# Designing a minibinder against a bacterial plasmid stabilization protein

Target sequence: MNIVLHKDFIKAYKKLRSAQREKFKERRNLFLENPFHPILHNHSLQGRFYGYRSINVAGDLRVIYKMISEDTCLFVTIDTHSNLYQ

Starting binder: MVKVRKEIKGRVIVEVSFVKEGDKLKLEIDIEVIETGRRLSAVVKFKEDVTEEEIEEALEDIEVVLEDLLEDAKLAKEIVEFAREVIKEARQ

Here is the predicted structure of the unmutated complex.
């Protein structure tokens, strides 16, 4: 599984606190081993994010991503659920 | 279209492309970690009239993220310096 970081993800990641970044790295490693591990709560999205999926990082923090090929995913952004759906 | 590949310090193989895609310019930095074979990429799209300041800002953002994800600030800096060189050549 290859991860491609979108510009929006890069900007959002830079704004995260250190603890959030460490948690992201932990969940990214888990995602690479098993993208559907229960703790990730990986699920498809509707509405403005139709065609994308969400994984949980910590508390309310989510990564929004989509598969762009069989072995490649695009991480589009990382933000709290409340910010993503305002 | 410019696409250039480089091995850095026996640690990573980096491929940078800076190409026109429709009415945008696309920067893509593909990184393969040699020891593990794991791959990580960054993608940024710009307007055709992008300024050098905007490109540099994107490269600085990428460096911060790569430093953290690769856990190696010096390697991240070298990757971004390589990308900067590729972009410079493409815009001449």
């Amino acid at each position: 599984m290859n991860i491609v970081l979108h510009k929006d993800f890069i900007k959002a990641y830079k704004k995260l606190r250190s603890a959030q970044r460490e948690k992201f790295k932990e969940r990214r490693n888990l995602f690479l081993e098993n993208p559907f591990h229960p703790i990730l709560h990986n699920h498809s999205l509707q509405g403005r994010f139709y065609g994308y999926r969400s994984i949980n990082v910590a508390g309310d923090l989510r990564v929004i991503y989509k598969m762009i090929s069989e072995d490649t995913c695009l991480f589009v952004t990382i933000d709290t659920h409340s910010n993503l759906y305002q | 279209m410019v696409k250039v590949r480089k091995e850095i310090k026996g640690r990573v193989i980096v491929e940078v492309s800076f190409v026109k895609e429709g009415d945008k310019l696309k920067l893509e930095i593909d990184i393969e970690v040699i020891e593990t074979g794991r791959r990580l990429s960054a993608v940024v799209k710009f307007k055709e009239d992008v300024t050098e300041e905007e490109i540099e800002e994107a490269l600085e953002d990428i460096e911060v993220v790569l430093e953290d994800l690769l856990e190696d600030a010096k390697l991240a800096k070298e990757i971004v310096e390589f990308a900067r060189e590729v972009i410079k050549e493409a815009r001449q």

All structures and outcomes here are computed predictions, unconfirmed by experiment.

## Val64His/Leu69Phe

Is Val64His/Leu69Phe a downgrade from the starting binder?

Prediction: No, essentially a lateral move. On the binder's helix, Phe69 reaches more of the target's hydrophobic residues than leucine does, including Ile3, Leu5 and Phe9, while His64 loses valine's packing against target Lys14. These effects may cancel. Only improvements carry forward, so the starting binder remains the current lead.

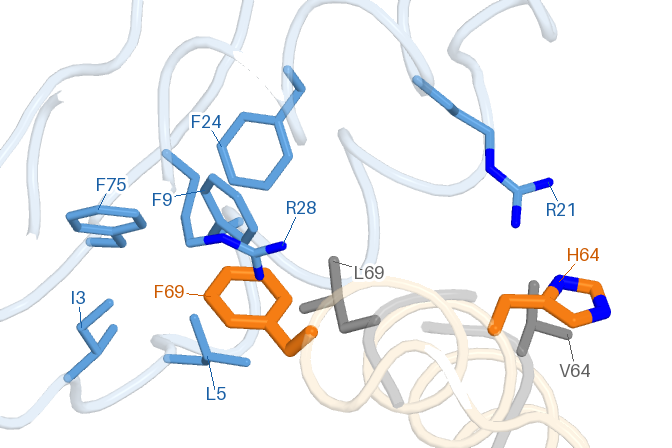
Val64His/Leu69Phe, old side chains gray and new ones orange, with target residues including Phe9, Arg21 and Phe24 in blue. These views use one predicted model apiece and draw its polar contacts as dashes; some don't hold up in repeat predictions, and the text doesn't count them.

## Arg39Glu/Leu40Arg

If the budget covers only improvements, does Arg39Glu/Leu40Arg qualify?

Prediction: No, computed binding falls sharply. These binder strand positions lose target Asn2 and Leu5, the pose shifts, and binder Ser41 loses its backbone hydrogen bonds to the target. Reversing one charge and putting another in a hydrophobic position probably upsets the pairing between binder and target strands.

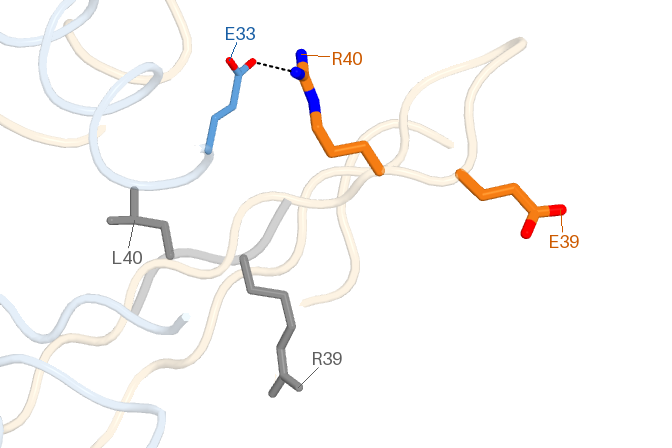
Arg39Glu/Leu40Arg with target Glu33, the old binder overlaid on the new pose.

## Ser41Ile/Leu69Glu

Does Ser41Ile/Leu69Glu strengthen or weaken the complex?

Prediction: It weakens the modelled complex. Binder Ile41 keeps serine's backbone bonds to target Ile3 and Leu5. Binder Glu69 trades packing against target Tyr13, Phe24 and Lys25 for a salt bridge to Arg28, probably a poor exchange.

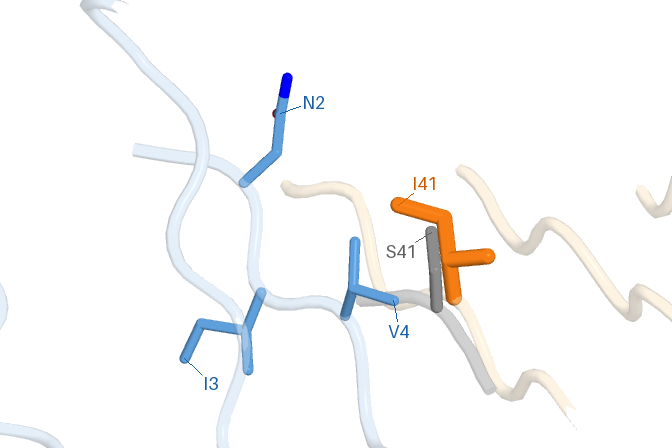
Ser41Ile with target Asn2, Ile3 and Val4.

## Ala42Phe/Lys45Arg

What is the verdict on Ala42Phe/Lys45Arg?

Prediction: Neutral. On the binder's strand, Phe42 rests against target Leu5 and Ile10, which alanine only grazes, while position 45 makes no lasting contact either way. The contacts do not explain why the added packing brings no gain.

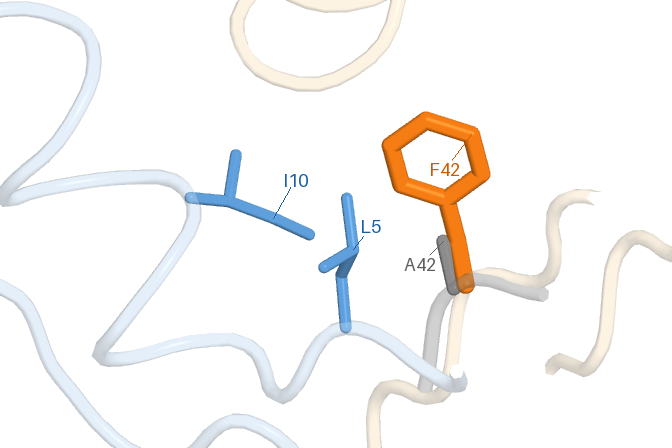
Ala42Phe with target Leu5 and Ile10.

## Asp68Trp/Leu69His

Should we worry that Asp68Trp/Leu69His might wreck binding?

Prediction: Yes, binding is expected to worsen greatly. In the current lead, Asp68 hydrogen-bonds to target Tyr13 and pairs with target Lys25, while Leu69 supplies hydrophobic packing. The new design cannot be placed reliably, so its contacts are unknown.

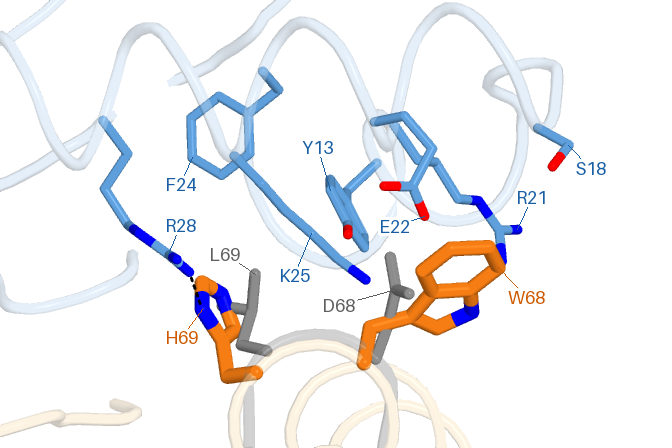
Asp68Trp/Leu69His with target residues including Tyr13, Phe24 and Lys25.

## Lys45Ser/Asp68Phe

Is binding tighter or looser after Lys45Ser/Asp68Phe?

Prediction: Much looser in the model, with no dependable pose. Binder Lys45 has no stable contact to lose, so suspicion falls on replacing the binder's small, acidic Asp68 with a nonpolar ring.

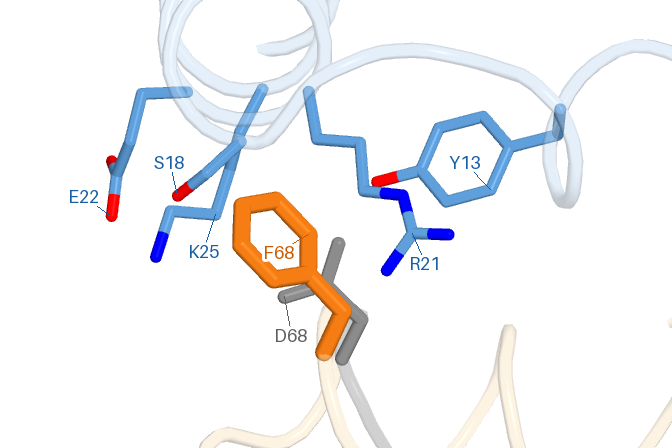
Asp68Phe with target residues including Tyr13, Arg21 and Lys25.

## Val44Ile/Ile62Thr

Should Val44Ile/Ile62Thr count as a downgrade?

Prediction: No, an upgrade, and it becomes the current lead. The binder's larger Ile44 keeps target Lys7 and adds Ile10, which position 62 only brushes before and after. Binder Arg39 gains hydrogen bonds to target Asn2 and Ile3, although binder Asp68 loses its salt bridge. A better-seated strand may explain the gain, but neither replacement is tested alone.

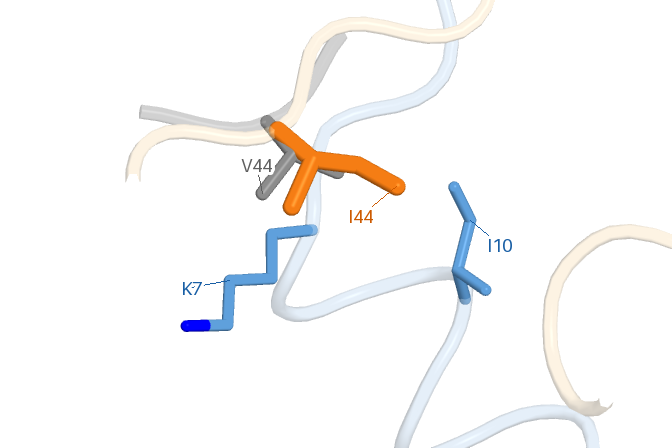
Val44Ile with target Lys7 and Ile10.

## Ser41Glu/Val64Met

Does Ser41Glu/Val64Met earn a place in a budget reserved for improvements?

Prediction: No, expected binding goes down. Binder Glu41 retains serine's contacts, and Met64 extends from target Tyr13 to Lys14 and Arg21. However, binder Val43 loses a backbone bond to target Lys7 and binder Val65 loses target Leu5, which may outweigh the gains.

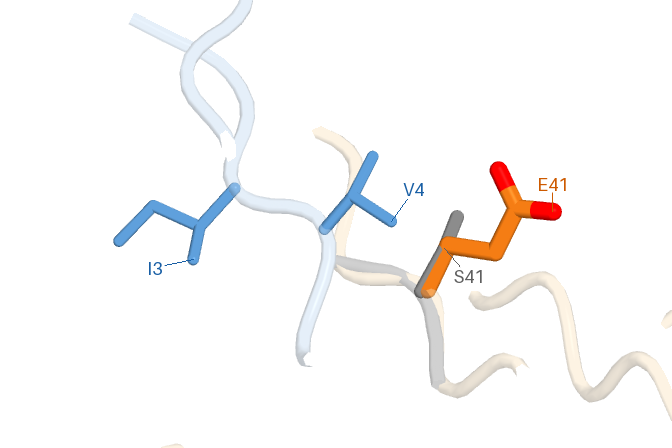
Ser41Glu with target Ile3 and Val4.

## Arg39Tyr/Phe46Ala

Is the complex stronger or weaker with Arg39Tyr/Phe46Ala?

Prediction: Far weaker, as modelled. Binder Tyr39 still touches target Asn2 but lacks arginine's hydrogen bonds to Asn2 and Ile3. Binder position 46 has no lasting target contact, though removing its ring might destabilize the binder's fold.

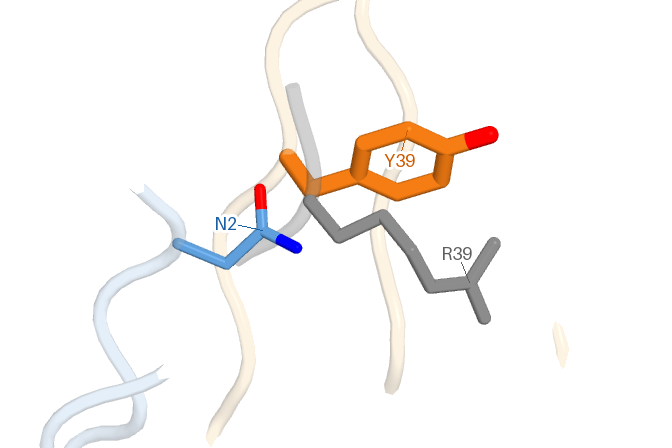
Arg39Tyr with target Asn2.

## Leu40Tyr/Leu69Arg

How should we judge Leu40Tyr/Leu69Arg?

Prediction: Highly detrimental, with no reliable placement. In the current lead, these leucines together cover target Ile3, Leu5 and Phe24. That hydrophobic surface probably suits a bulky phenol or a charged group poorly.

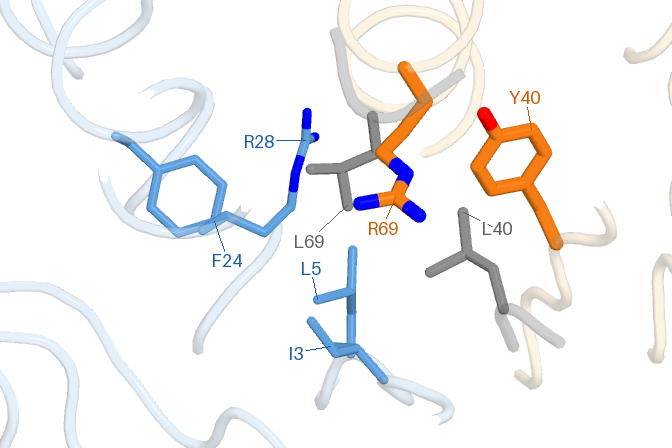
Leu40Tyr/Leu69Arg with target Ile3, Leu5, Phe24 and Arg28.

## Ala42Met/Asp68Trp

Is Ala42Met/Asp68Trp cause for concern?

Prediction: Yes, computed binding is much worse and the pose is uncertain. Binder position 42 tolerates phenylalanine in an earlier design, so the likelier cause is losing binder Asp68, which hydrogen-bonds to target Tyr13.

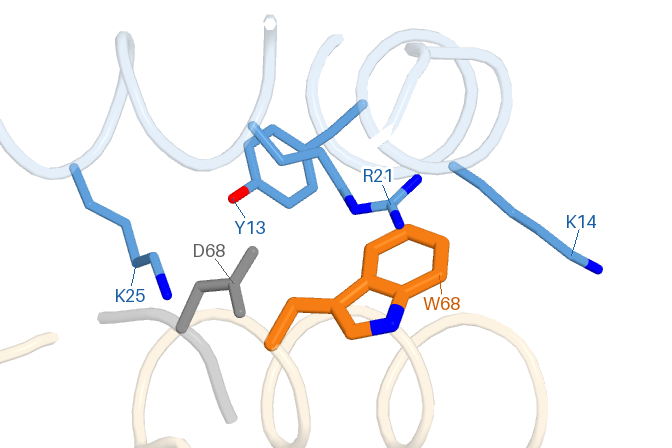
Asp68Trp with target Tyr13, Lys14, Arg21 and Lys25.

## Val43Glu/Asp61Pro

Does Val43Glu/Asp61Pro tighten or loosen binding?

Prediction: It loosens modelled binding. Binder Glu43 keeps its backbone bonds but stops packing against target Val4. Binder Pro61 touches target Ile10 and Lys14 but gives up the salt bridge to the latter. Proline may also distort the helix.

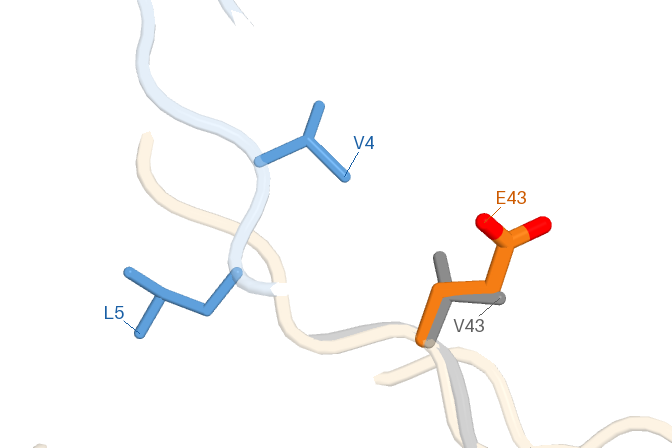
Val43Glu with target Val4 and Leu5.

## Arg39Lys/Ala58Met

Is Arg39Lys/Ala58Met a step down from the current lead?

Prediction: No, a step up, and both replacements carry forward. Binder Lys39 preserves arginine's charge and contacts. On the binder's helix, Met58 reaches target Lys7, Ile10 and Lys11, where alanine makes no stable contact. Its flexible, nonpolar chain plausibly suits isoleucine and the lysines' hydrocarbon stems, though its contribution is not isolated.

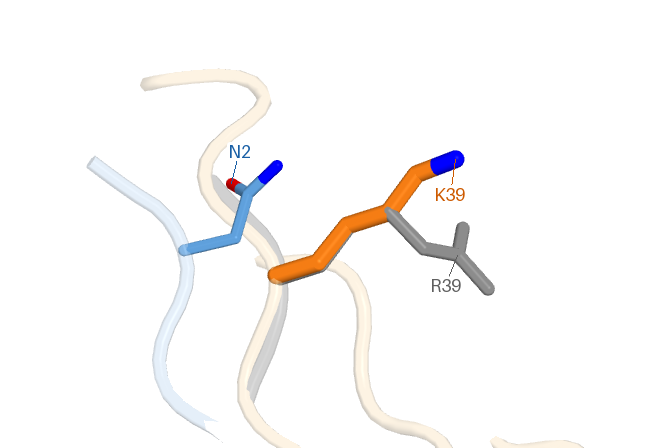
Arg39Lys with target Asn2.

## Val43Leu/Asp68Trp

With funds only for better binders, is Val43Leu/Asp68Trp worth making?

Prediction: No, expected binding drops steeply. Binder Leu43 keeps valine's contacts. Binder Trp68 lies against target Tyr13, Lys14 and Arg21, but forfeits aspartate's hydrogen bond to Tyr13 and its salt bridge, which in the current lead is with Arg21. Packing seems a poor substitute for these polar links.

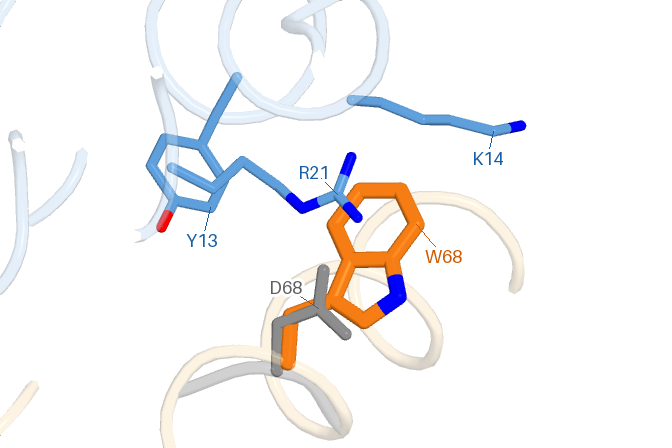
Asp68Trp with target Tyr13, Lys14 and Arg21, the old binder overlaid on the new pose.

## Lys3Arg/Lys9Met

Does Lys3Arg/Lys9Met strengthen or weaken the complex?

Prediction: Neither, in the model. These binder positions, in the first strand and a loop, make no lasting target contact before or after.

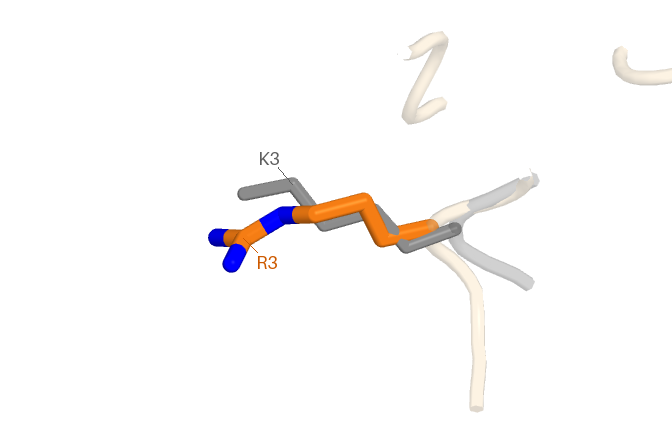
Lys3Arg, with no target residue near enough to draw.

## Val65Phe/Glu67Asp

What is the verdict on Val65Phe/Glu67Asp?

Prediction: Strongly detrimental. Binder Val65 fits against target Ile10 and Tyr13, whereas phenylalanine leaves Ile10 and reaches Leu5, Phe9 and Phe24. Binder position 67 stays out of contact, and binder Lys39 loses its hold on target Asn2 and Ile3. The larger ring may wedge the paired strands apart.

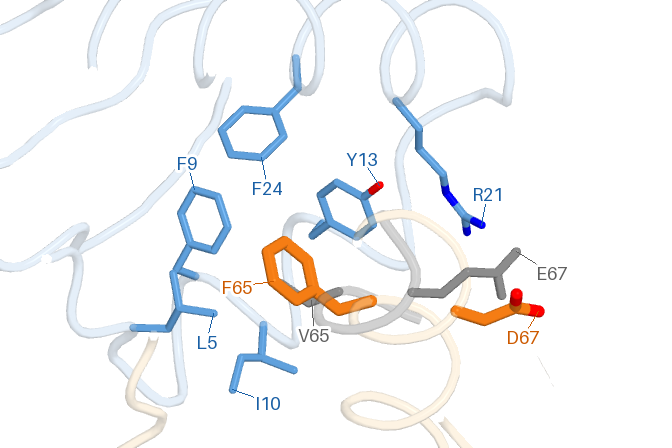
Val65Phe/Glu67Asp with target residues including Leu5, Phe9, Tyr13 and Phe24.

## Lys9Met/Glu48Leu

Need we fear that Lys9Met/Glu48Leu will spoil binding?

Prediction: No, it seems to leave computed binding alone. Both positions lie in binder loops, and making them hydrophobic creates no stable target contact.

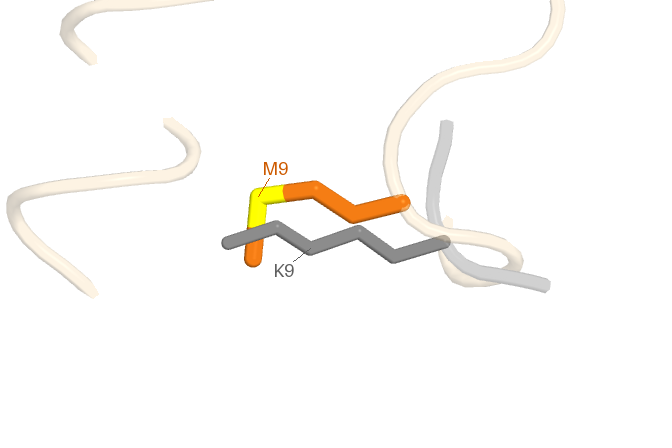
Lys9Met, with no target residue close enough to show.

## Val19Gly/Glu52Asp

Tighter or looser binding after Val19Gly/Glu52Asp?

Prediction: Neither, as modelled. Binder positions 19, in the second strand, and 52, in the helix, do not engage the target in either design.

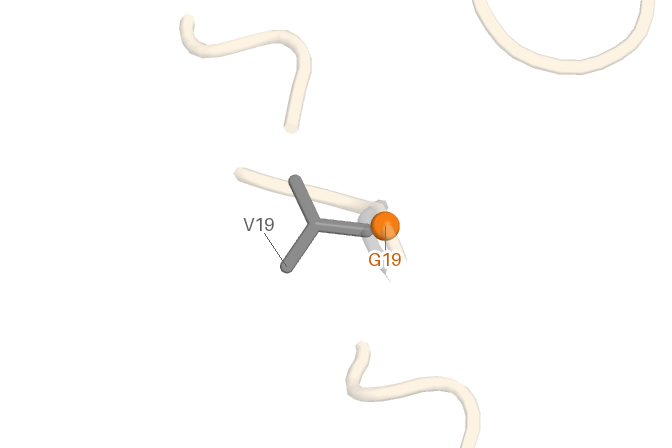
Val19Gly, with no target residue within drawing range.

## Lys45Tyr/Val64Glu

Should Lys45Tyr/Val64Glu be considered a downgrade?

Prediction: Yes, a downgrade. Binder Glu64 forms salt bridges with target Lys14 and Arg21 but gives up packing against Tyr13. Binder Tyr45 loses lysine's backbone hydrogen bond to target Lys7, and binder Lys39 also loses hydrogen bonds. The new charge pairs apparently fail to compensate.

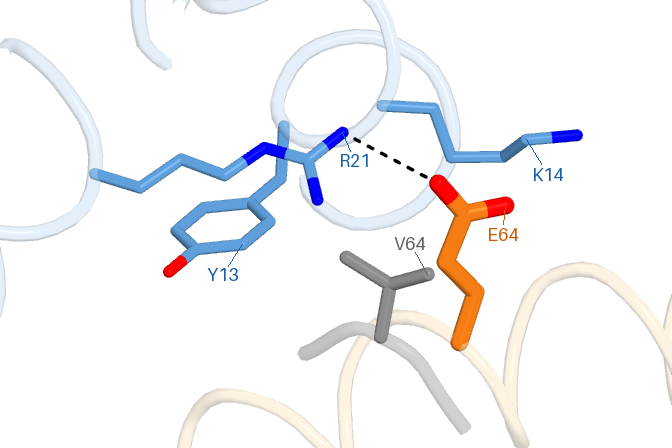
Val64Glu with target Tyr13, Lys14 and Arg21.

## Arg39Lys/Val44Ile/Ala58Met/Ile62Thr

The best design overall carries these four replacements. It is predicted to bind far better than the starting binder, with a confidently modelled interface.

Final binder: MVKVRKEIKGRVIVEVSFVKEGDKLKLEIDIEVIETGRKLSAVIKFKEDVTEEEIEEMLEDTEVVLEDLLEDAKLAKEIVEFAREVIKEARQ

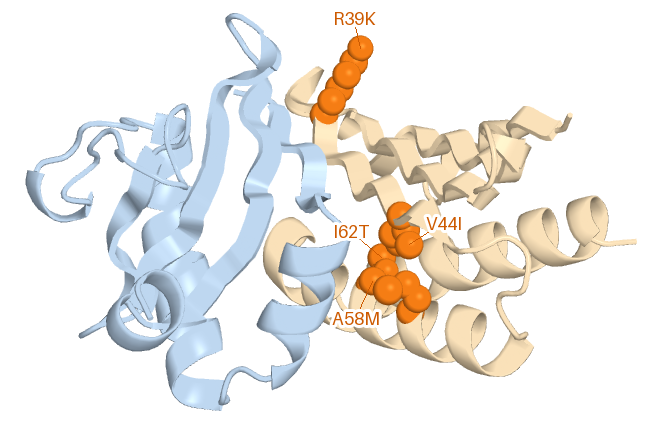
The final complex, target pale blue and binder pale orange, with side chains that differ from the start as orange spheres.

The predictions favor a binder strand whose backbone pairs with target Ile3 and Leu5 through positions 39, 41 and 43. Along that strand they favor lysine or arginine at 39, leucine at 40, serine at 41, and branched hydrophobic side chains at 43 and 44 for target Val4 and Ile10.

On the binder's helix, they favor a long nonpolar residue at 58, compact valines at 64 and 65, and leucine or phenylalanine at 69 against target Phe24. Aspartate at binder position 61 pairs with target Lys14, and another at 68 links target Tyr13 and Arg21.

Because replacements come in pairs, individual blame is an inference. Still, the predictions argue against aromatic rings at binder positions 65 and 68, polar or charged residues at 40 and 69, proline in the helix, and extra contacts bought at the expense of the strand's hydrogen bonds.